Designing a minibinder against Nocardia peptide deformylase

The starting design is a 65-residue, three-helix minibinder set against peptide deformylase from Nocardia, an enzyme that removes the formyl group from newly made proteins. Every structure here is modelled, and every effect on binding is a computed judgement of the interface, not a measurement.

Target sequence: MSEPIGGIARIGHPILRRLSASVGADGLEKFDLDELSRCLSAVLHRYRADGTAAPLVGTAVRVIAVDPANMCQVRRLSGVESGVLVHYDPELTPLAAETVLDYEACLCIPGVVGAVARPSSIHYRATTGDGEQVDWELHGRAARVVAHQVDHLDGVLFLDRAEPRSLCTPRALRTLYLKNIETARAALEF

Starting binder sequence: SEELKALRKEANELADELRELIKEKGKSAETLEDIEDYLDNAKTTEDVEEYYIMVETLLTKVLLD

Structure prediction before any mutation:
């Protein structure tokens, strides 16, 4: 099975709103997981993305991919395939109530960034392609990137969580606010 | 073809902005090589639109890093 034509499901595509199926008992028989992993890796490499999820490449299964550069805090990084992290049936829970508001973007919504509050720290569990169990505490950027991808598996887009008044183009964030969230908060009143 | 020329111009201007951002951040220009190859092979308006999205996506990633 080859990459989807056109590459990425964009906002408006119904697959982005579906609840993805577990890889466990259901996913192994319904999906070509090797082809899926290749598609996800290709997307991360092509767009230099921080992460993606199976729905974005047309498959509603609980698989995410992350650029390992976002996971430097993990001493032993399990599940790397062709230079990207590929994890199955990921789960996370906040470790504390503290959240951090920061700008996010997504391949499915080109040209828009928005400020999203996310837990500053999470407990993260997943399975690798060769069956190893992952059990990590993630903080900061790593926690944000992973939480964003896991949301896709539940049909949640970052726009669903973003401060509506925070939305802007990447150019505006760069040129008007100098990539400073406090400047943007003051100007856009969010 | 007039539309295509205008779109190529916009895409190239965005790519120039990305190059400046990459320099400001001290990152390698190698990041752009395969994206620039895509534009060289782009023949339709749809191809150039995809190139624009690729450049914009990378600019956003570099910006947010």
């Amino acid at each position: 099975m080859s990459e989807p034509i056109g590459g990425i499901a964009r906002i408006g595509h119904p697959i982005l709103r579906r609840l993805s199926a577990s890889v466990g008992a259901d996913g192994l028989e319904k999906f070509d997981l090797d082809e899926l992993s290749r598609c996800l890796s290709a997307v991360l490499h092509r767009y230099r993305a921080d992460g993606t999820a199976a729905p974005l490449v047309g498959t509603a299964v609980r698989v995410i991919a992350v650029d390992p550069a976002n996971m430097c805090q993990v001493r032993r990084l399990s599940g790397v395939e062709s230079g990207v992290l590929v994890h199955y049936d990921p789960e996370l829970t906040p470790l504390a109530a503290e959240t951090v508001l920061d700008y996010e973007a997504c391949l499915c919504i080109p040209g828009v960034v928005g400020a999203v509050a996310r837990p500053s720290s999470i407990h993260y569990r997943a399975t690798t392609g060769d069956g190893e169990q992952v059990d990590w505490e993630l903080h900061g950027r790593a926690a944000r990137v992973v939480a964003h991808q896991v949301d896709h598996l539940d049909g949640v887009l970052f726009l669903d969580r973003a401060e509506p008044r925070s939305l802007c183009t990447p150019r505006a964030l760069r040129t008007l606010y100098l990539k400073n969230i406090e400047t943007a908060r003051a100007a856009l009143e969010f | 073809s007039e539309e295509l020329k205008a779109l190529r111009k916009e895409a190239n201007e965005l790519a120039d902005e990305l190059r400046e951002l990459i320099k400001e951040k001290g990152k390698s220009a190698e990041t752009l090589e395969d994206i620039e190859d895509y534009l060289d092979n782009a023949k339709t308006t749809e191809d150039v639109e995809e190139y624009y999205i690729m450049v914009e996506t990378l600019l956003t990633k570099v910006l947010l890093d």

Helix 3 of the binder makes most of the contacts. Its E50, I53, M54 and T57 lie across a target patch formed by R46, Y47, L107 and P110, while its L63 and L64 reach the target's P170, L173, R174 and Y103. On helix 1, E17 and E24 form salt bridges with the target's R171 and R174. On helix 2, D34 pairs with the target's R48. Each variant is built on the baseline, the best design so far, and compared with it. Changes always refer to the binder.

1. E17→R alters a helix 1 glutamate that rests against the target's R171 and forms a salt bridge with it. For binding to the target, the change is predicted to be detrimental, and the baseline stays. The variant cannot be placed on the target with confidence, so its contacts are unknown. The likely cause is the charge reversal, which turns an attraction to R171 into a repulsion.

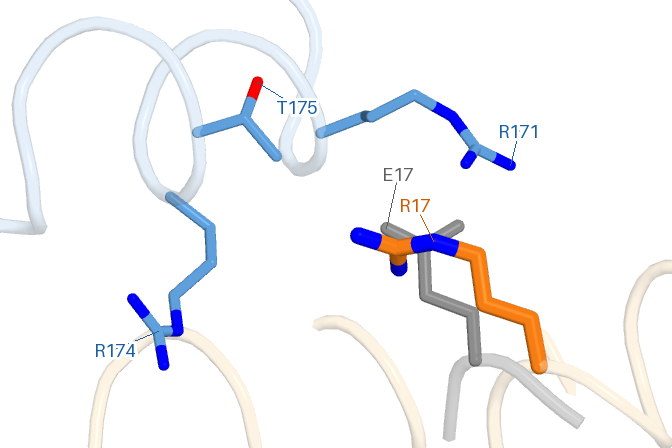
E17→R beside the target's R171, R174 and T175, with the old side chain in gray, the new one in orange and target residues in blue. Dashes in these pictures mark polar contacts in a single prediction; the text counts only contacts that most of the models share.

2. L21→E replaces a helix 1 leucine that leans on the target's R174. The modelled bond with the target is about as strong as in the baseline, so the change is not kept. E21 still lies against R174 and adds a salt bridge to it. However, the binder's E24 loses its own bridge to that arginine, and hydrogen bonds from its T31 and E50 disappear. The variant seems to trade one partner of R174 for another.

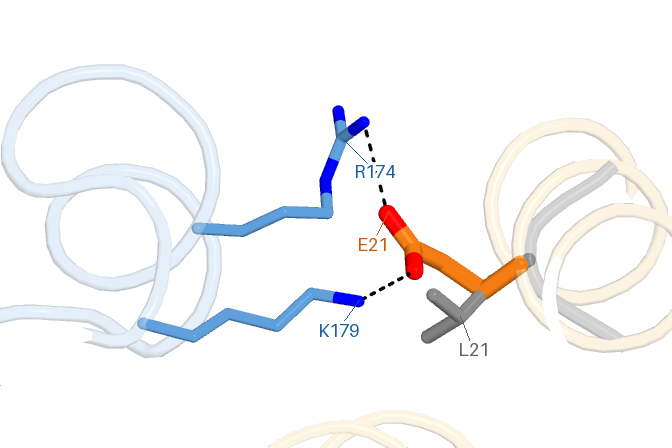
L21→E with the target's R174 and K179.

3. L21→I swaps the same leucine, next to the target's R174, for its branched isomer. Predicted binding is flat against the baseline, and leucine stays. I21 keeps the contact with R174, while elsewhere the binder gains some packing and loses some hydrogen bonds. Since glutamate is tolerated too, this position probably needs little more than a side chain that can lie along the arginine.

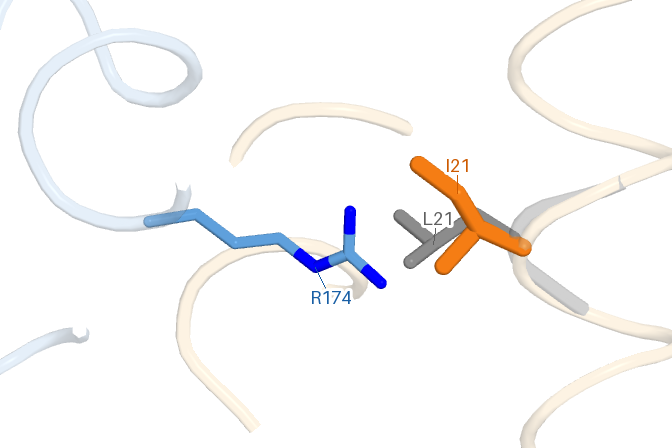
L21→I at the target's R174, with the old binder laid onto the new pose.

4. L63→D/D65→E alters the binder's C-terminal end. L63 nestles among the target's P170, L173, R174 and K179, and D65 sits near a like charge, the target's D50. According to the prediction, this variant binds worse than the baseline, and it is dropped. No reliable pose emerges. Aspartate is a poor substitute for a leucine that covers nonpolar surface, and glutamate keeps the negative charge at position 65, but the two effects cannot be separated.

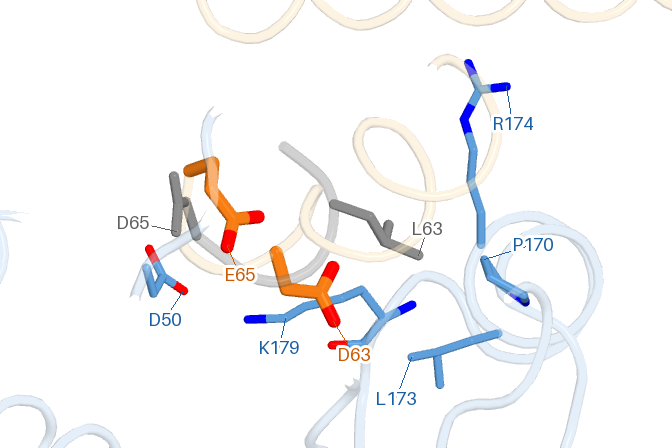
L63→D/D65→E laid onto the earlier design's pose, with the target's D50, P170, L173, R174 and K179.

5. L14→Q puts a polar side chain on helix 1, where leucine only grazes the target's R171. Per the model, this probably leaves recognition of the target intact, and the baseline is unchanged. Q14 is just as marginal a contact, and small gains and losses occur elsewhere. A residue so lightly engaged plausibly has little to lose.

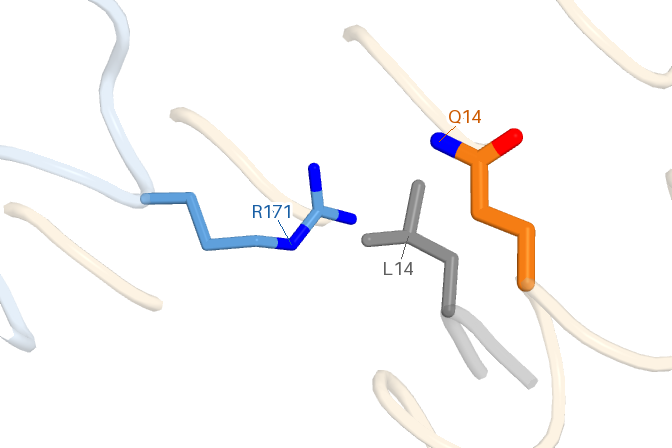
L14→Q next to the target's R171.

6. E24→Y/L59→I changes a helix 1 glutamate that pairs with the target's R174 and a helix 3 leucine that just brushes the target's P170. The combination is predicted to be detrimental to binding and is set aside. The model finds no dependable placement for it. Tyrosine cannot supply the salt bridge, and isoleucine is less suited to a helix than leucine, so either change could be responsible.

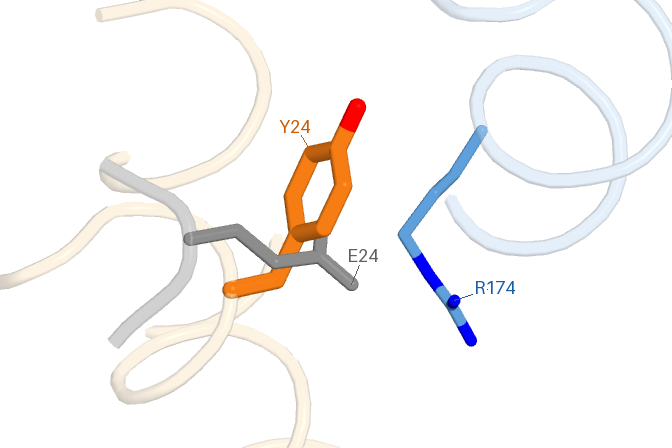
The E24→Y change beside the target's R174.

7. E56→D shortens a helix 3 glutamate that touches the target's G111 and hydrogen-bonds to its backbone. The computed bond with the target matches the baseline's, so glutamate remains. D56 keeps the hydrogen bond but gives up the packing against G111. This suggests that either acid can reach the backbone and that the packing adds little.

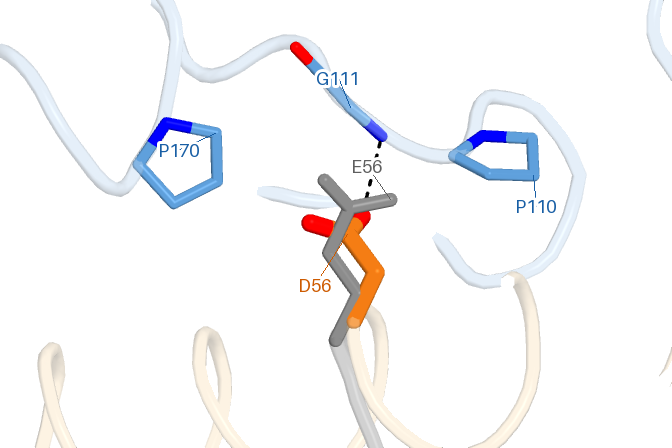
E56→D with the target's P110, G111 and P170.

8. E50→W/L63→M changes both ends of the helix 3 contact face. The binder's E50 hydrogen-bonds to the target's Y47, and its L63 sits against the target's P170, L173, R174 and K179. Predicted binding is down from the baseline, and neither change is kept. The pose is too uncertain to read. Tryptophan may be too bulky for the site by Y47, or flexible methionine may fit less snugly than leucine.

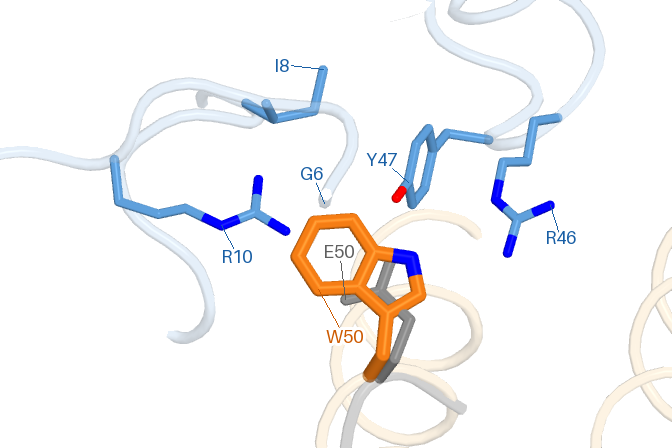
The E50→W change laid onto the earlier design's pose, with the target's I8, R10, R46 and Y47.

9. L63→K/L64→M replaces two neighbouring leucines. L63 contacts the target's surface around L173 and R174, while L64 lies on the target's Y103 and E104 and makes backbone hydrogen bonds with its R141 and K179. According to the prediction, the variant binds far worse than the baseline, and it is discarded. It has no trustworthy pose. Lysine would bring a positive charge next to the target's R174 and K179, a plausible penalty, though the methionine may contribute too.

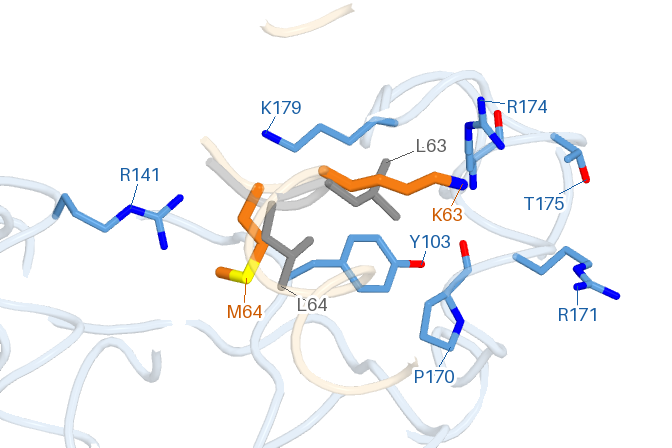
L63→K/L64→M laid onto the earlier design's pose, with the target's Y103, R141, P170, R174 and K179.

10. L59→F enlarges the helix 3 leucine that only skims the target's P170. Per the model, this probably enhances recognition of the target, and the variant becomes the baseline. F59 lies against P170, R171 and R174. An aromatic ring offers a broad, flat face to proline rings and arginine side chains, and here it likely covers surface that leucine cannot reach.

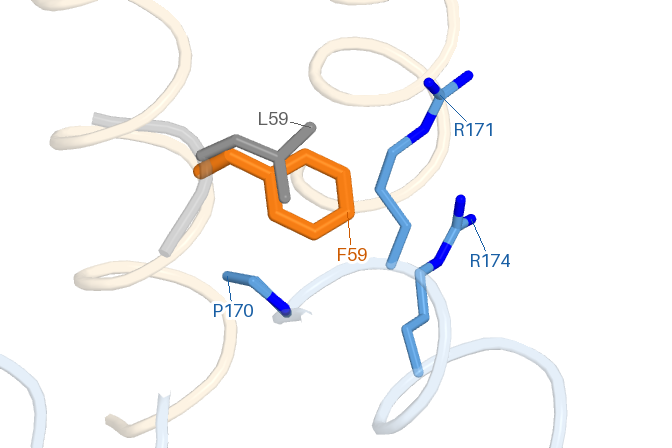
L59→F among the target's P170, R171 and R174.

11. Y38→D replaces a helix 2 tyrosine in faint contact with the target's R46. For binding to the target, the change is predicted to be beneficial, and it joins F59 in the baseline. D38 makes no consistent contact with the target, so the contacts do not explain the gain. A longer-range attraction to the nearby arginine is one possibility.

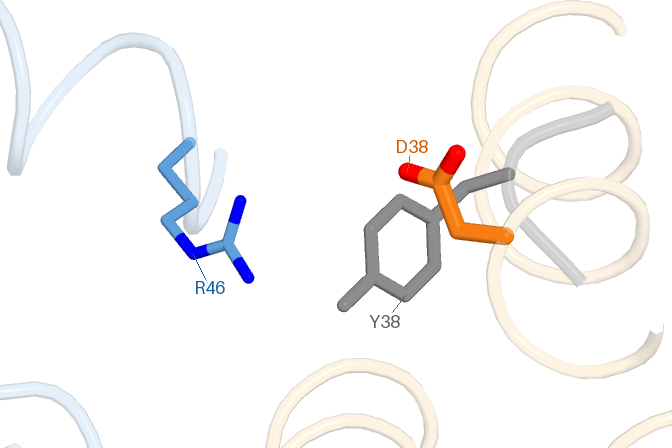
Y38→D near the target's R46.

12. E50→D/T60→I alters two helix 3 residues. In the current baseline, the binder's E50 forms a salt bridge with the target's R46, and its T60 touches the target's P170. The modelled bond with the target is stronger than in the baseline, and both changes are carried forward. The binder's D50 keeps the salt bridge, hydrogen-bonds to the target's Y47 and sits against that ring and I5. I60 reaches the target's A105 and V113 as well as P170. A shorter acid may fit the first site more closely, and isoleucine suits the nonpolar second site, but neither can be credited alone.

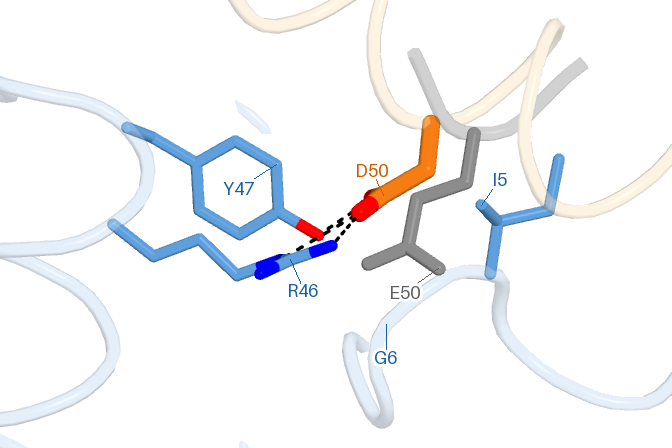
The E50→D change with the target's I5, G6, R46 and Y47.

13. D50→W/I60→W puts tryptophan at both of those binder positions, replacing the aspartate that engages the target's I5, R46 and Y47 and the isoleucine against its A105, V113 and P170. Predicted binding falls far below the baseline, which stays as it is. The model cannot settle on a pose. The salt bridge is necessarily lost, and either large ring could crowd its site. Both variants with W50 fare badly, but each carries a second change.

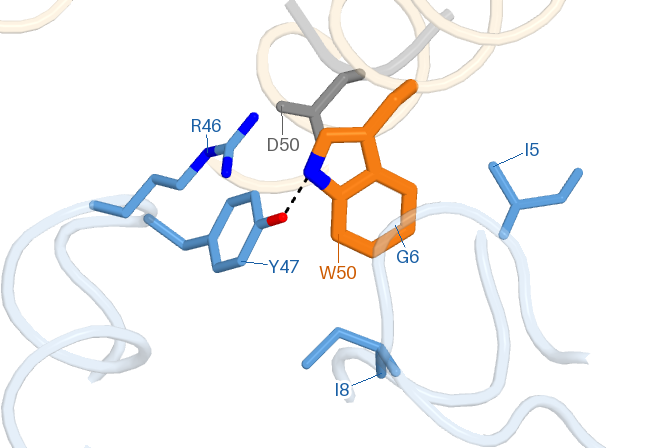
The D50→W change with the target's I5, I8, R46 and Y47.

14. K27→I changes a loop lysine that has no lasting contact with the target. According to the prediction, the variant binds much like the baseline, so it is not adopted. I27 and the binder's T31 now touch the target's L77. Contacts with the target's R48 shift from the binder's T31 and I35 to its M54 and L58, and a hydrogen bond to the target's R174 is lost. The new hydrophobic contact may be too peripheral to matter, or may be offset by these losses.

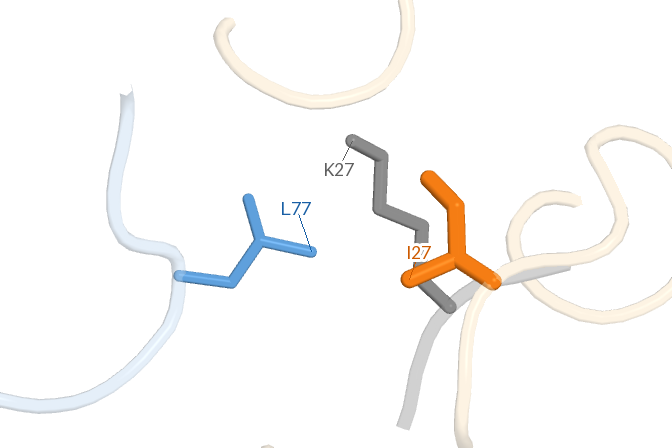
K27→I beside the target's L77.

15. I35→M/I53→L replaces a helix 2 isoleucine resting on the target's R48 and a helix 3 isoleucine resting on the target's Y47. Per the model, the pair probably enhances recognition of the target, and both changes enter the baseline. M35 hardly meets R48, whereas L53 spans Y47, L107 and P110. The binder's T57 also gains contact with the target's L107, and its D38 now forms a salt bridge with the target's R46. Leucine's shape may suit this hydrophobic patch better, although no variant tests it separately.

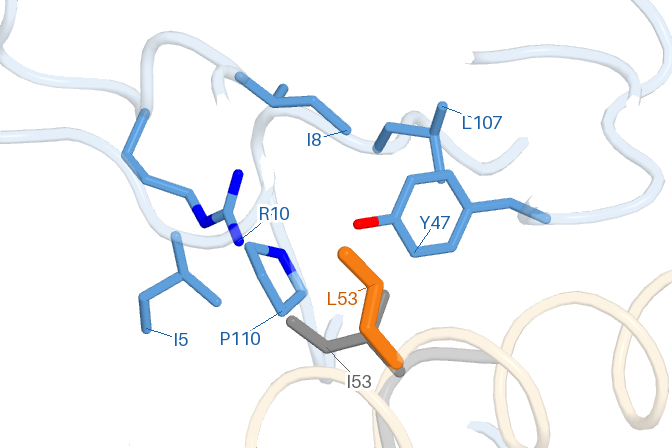
The I53→L change with the target's I8, Y47, L107 and P110.

16. E17→D/L64→E shortens the helix 1 glutamate that lies on and pairs with the target's R171 and makes a backbone hydrogen bond with its R174. It also replaces the helix 3 leucine against the target's Y103 and Y177. The combination is predicted to be strongly detrimental to binding and is not kept. D17 retains only the salt bridge. E64 pairs with the target's R141, but leaves both tyrosines and approaches a like charge, the target's D102. Elsewhere, the binder's E13 gains a bridge to R171, while its F59 loses contact with that arginine and its D38 loses the bridge to R46. The new ion pairs apparently cannot make up for what is lost, though the share of each change is unknown.

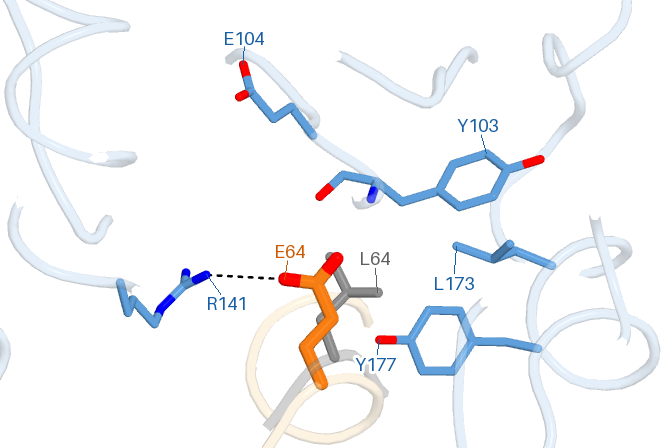
The L64→E change with the target's Y103, E104, R141, L173 and Y177.

The best design overall is variant 15, which carries I35→M/Y38→D/E50→D/I53→L/L59→F/T60→I. It is predicted to bind far better than the starting design, and its interface is modelled with confidence.

Final binder sequence: SEELKALRKEANELADELRELIKEKGKSAETLEDMEDDLDNAKTTEDVEDYYLMVETLFIKVLLD

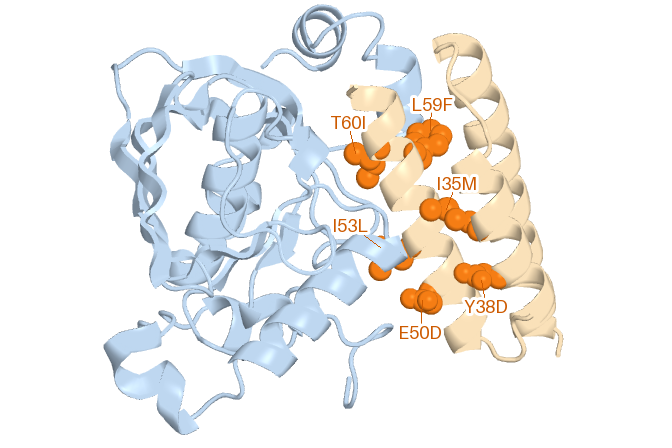
The whole final complex, with the target in pale blue, the binder in pale orange and the side chains that differ from the start as orange spheres.

Against this target, the predictions favor a hydrophobic face on helix 3, bordered by acidic residues. The binder's L53, M54 and T57 cover the target's patch around Y47, L107 and P110. An aromatic ring at binder position 59 suits the target's P170, R171 and R174, and a medium-sized aliphatic side chain at 60 fits against the target's A105 and V113. Leucines at 63 and 64 meet the target's L173, R174, Y103 and Y177, and every variant that replaces either is predicted to bind worse, though none does so as a lone change.

Around that face, the predictions favor matching the target's charges: glutamates at binder positions 17 and 24 for R171 and R174, and aspartates at 38 and 50 for R46. In the final model, the binder's K61 also pairs with the target's D50 and D67, and its E56 hydrogen-bonds to the backbone of G111, a role aspartate can fill too. Binder positions 14, 21 and 27 tolerate the changes tried. The predictions argue against a positive charge at 17 and, less directly, against charged side chains at 63 or 64 and tryptophan at 50 or 60.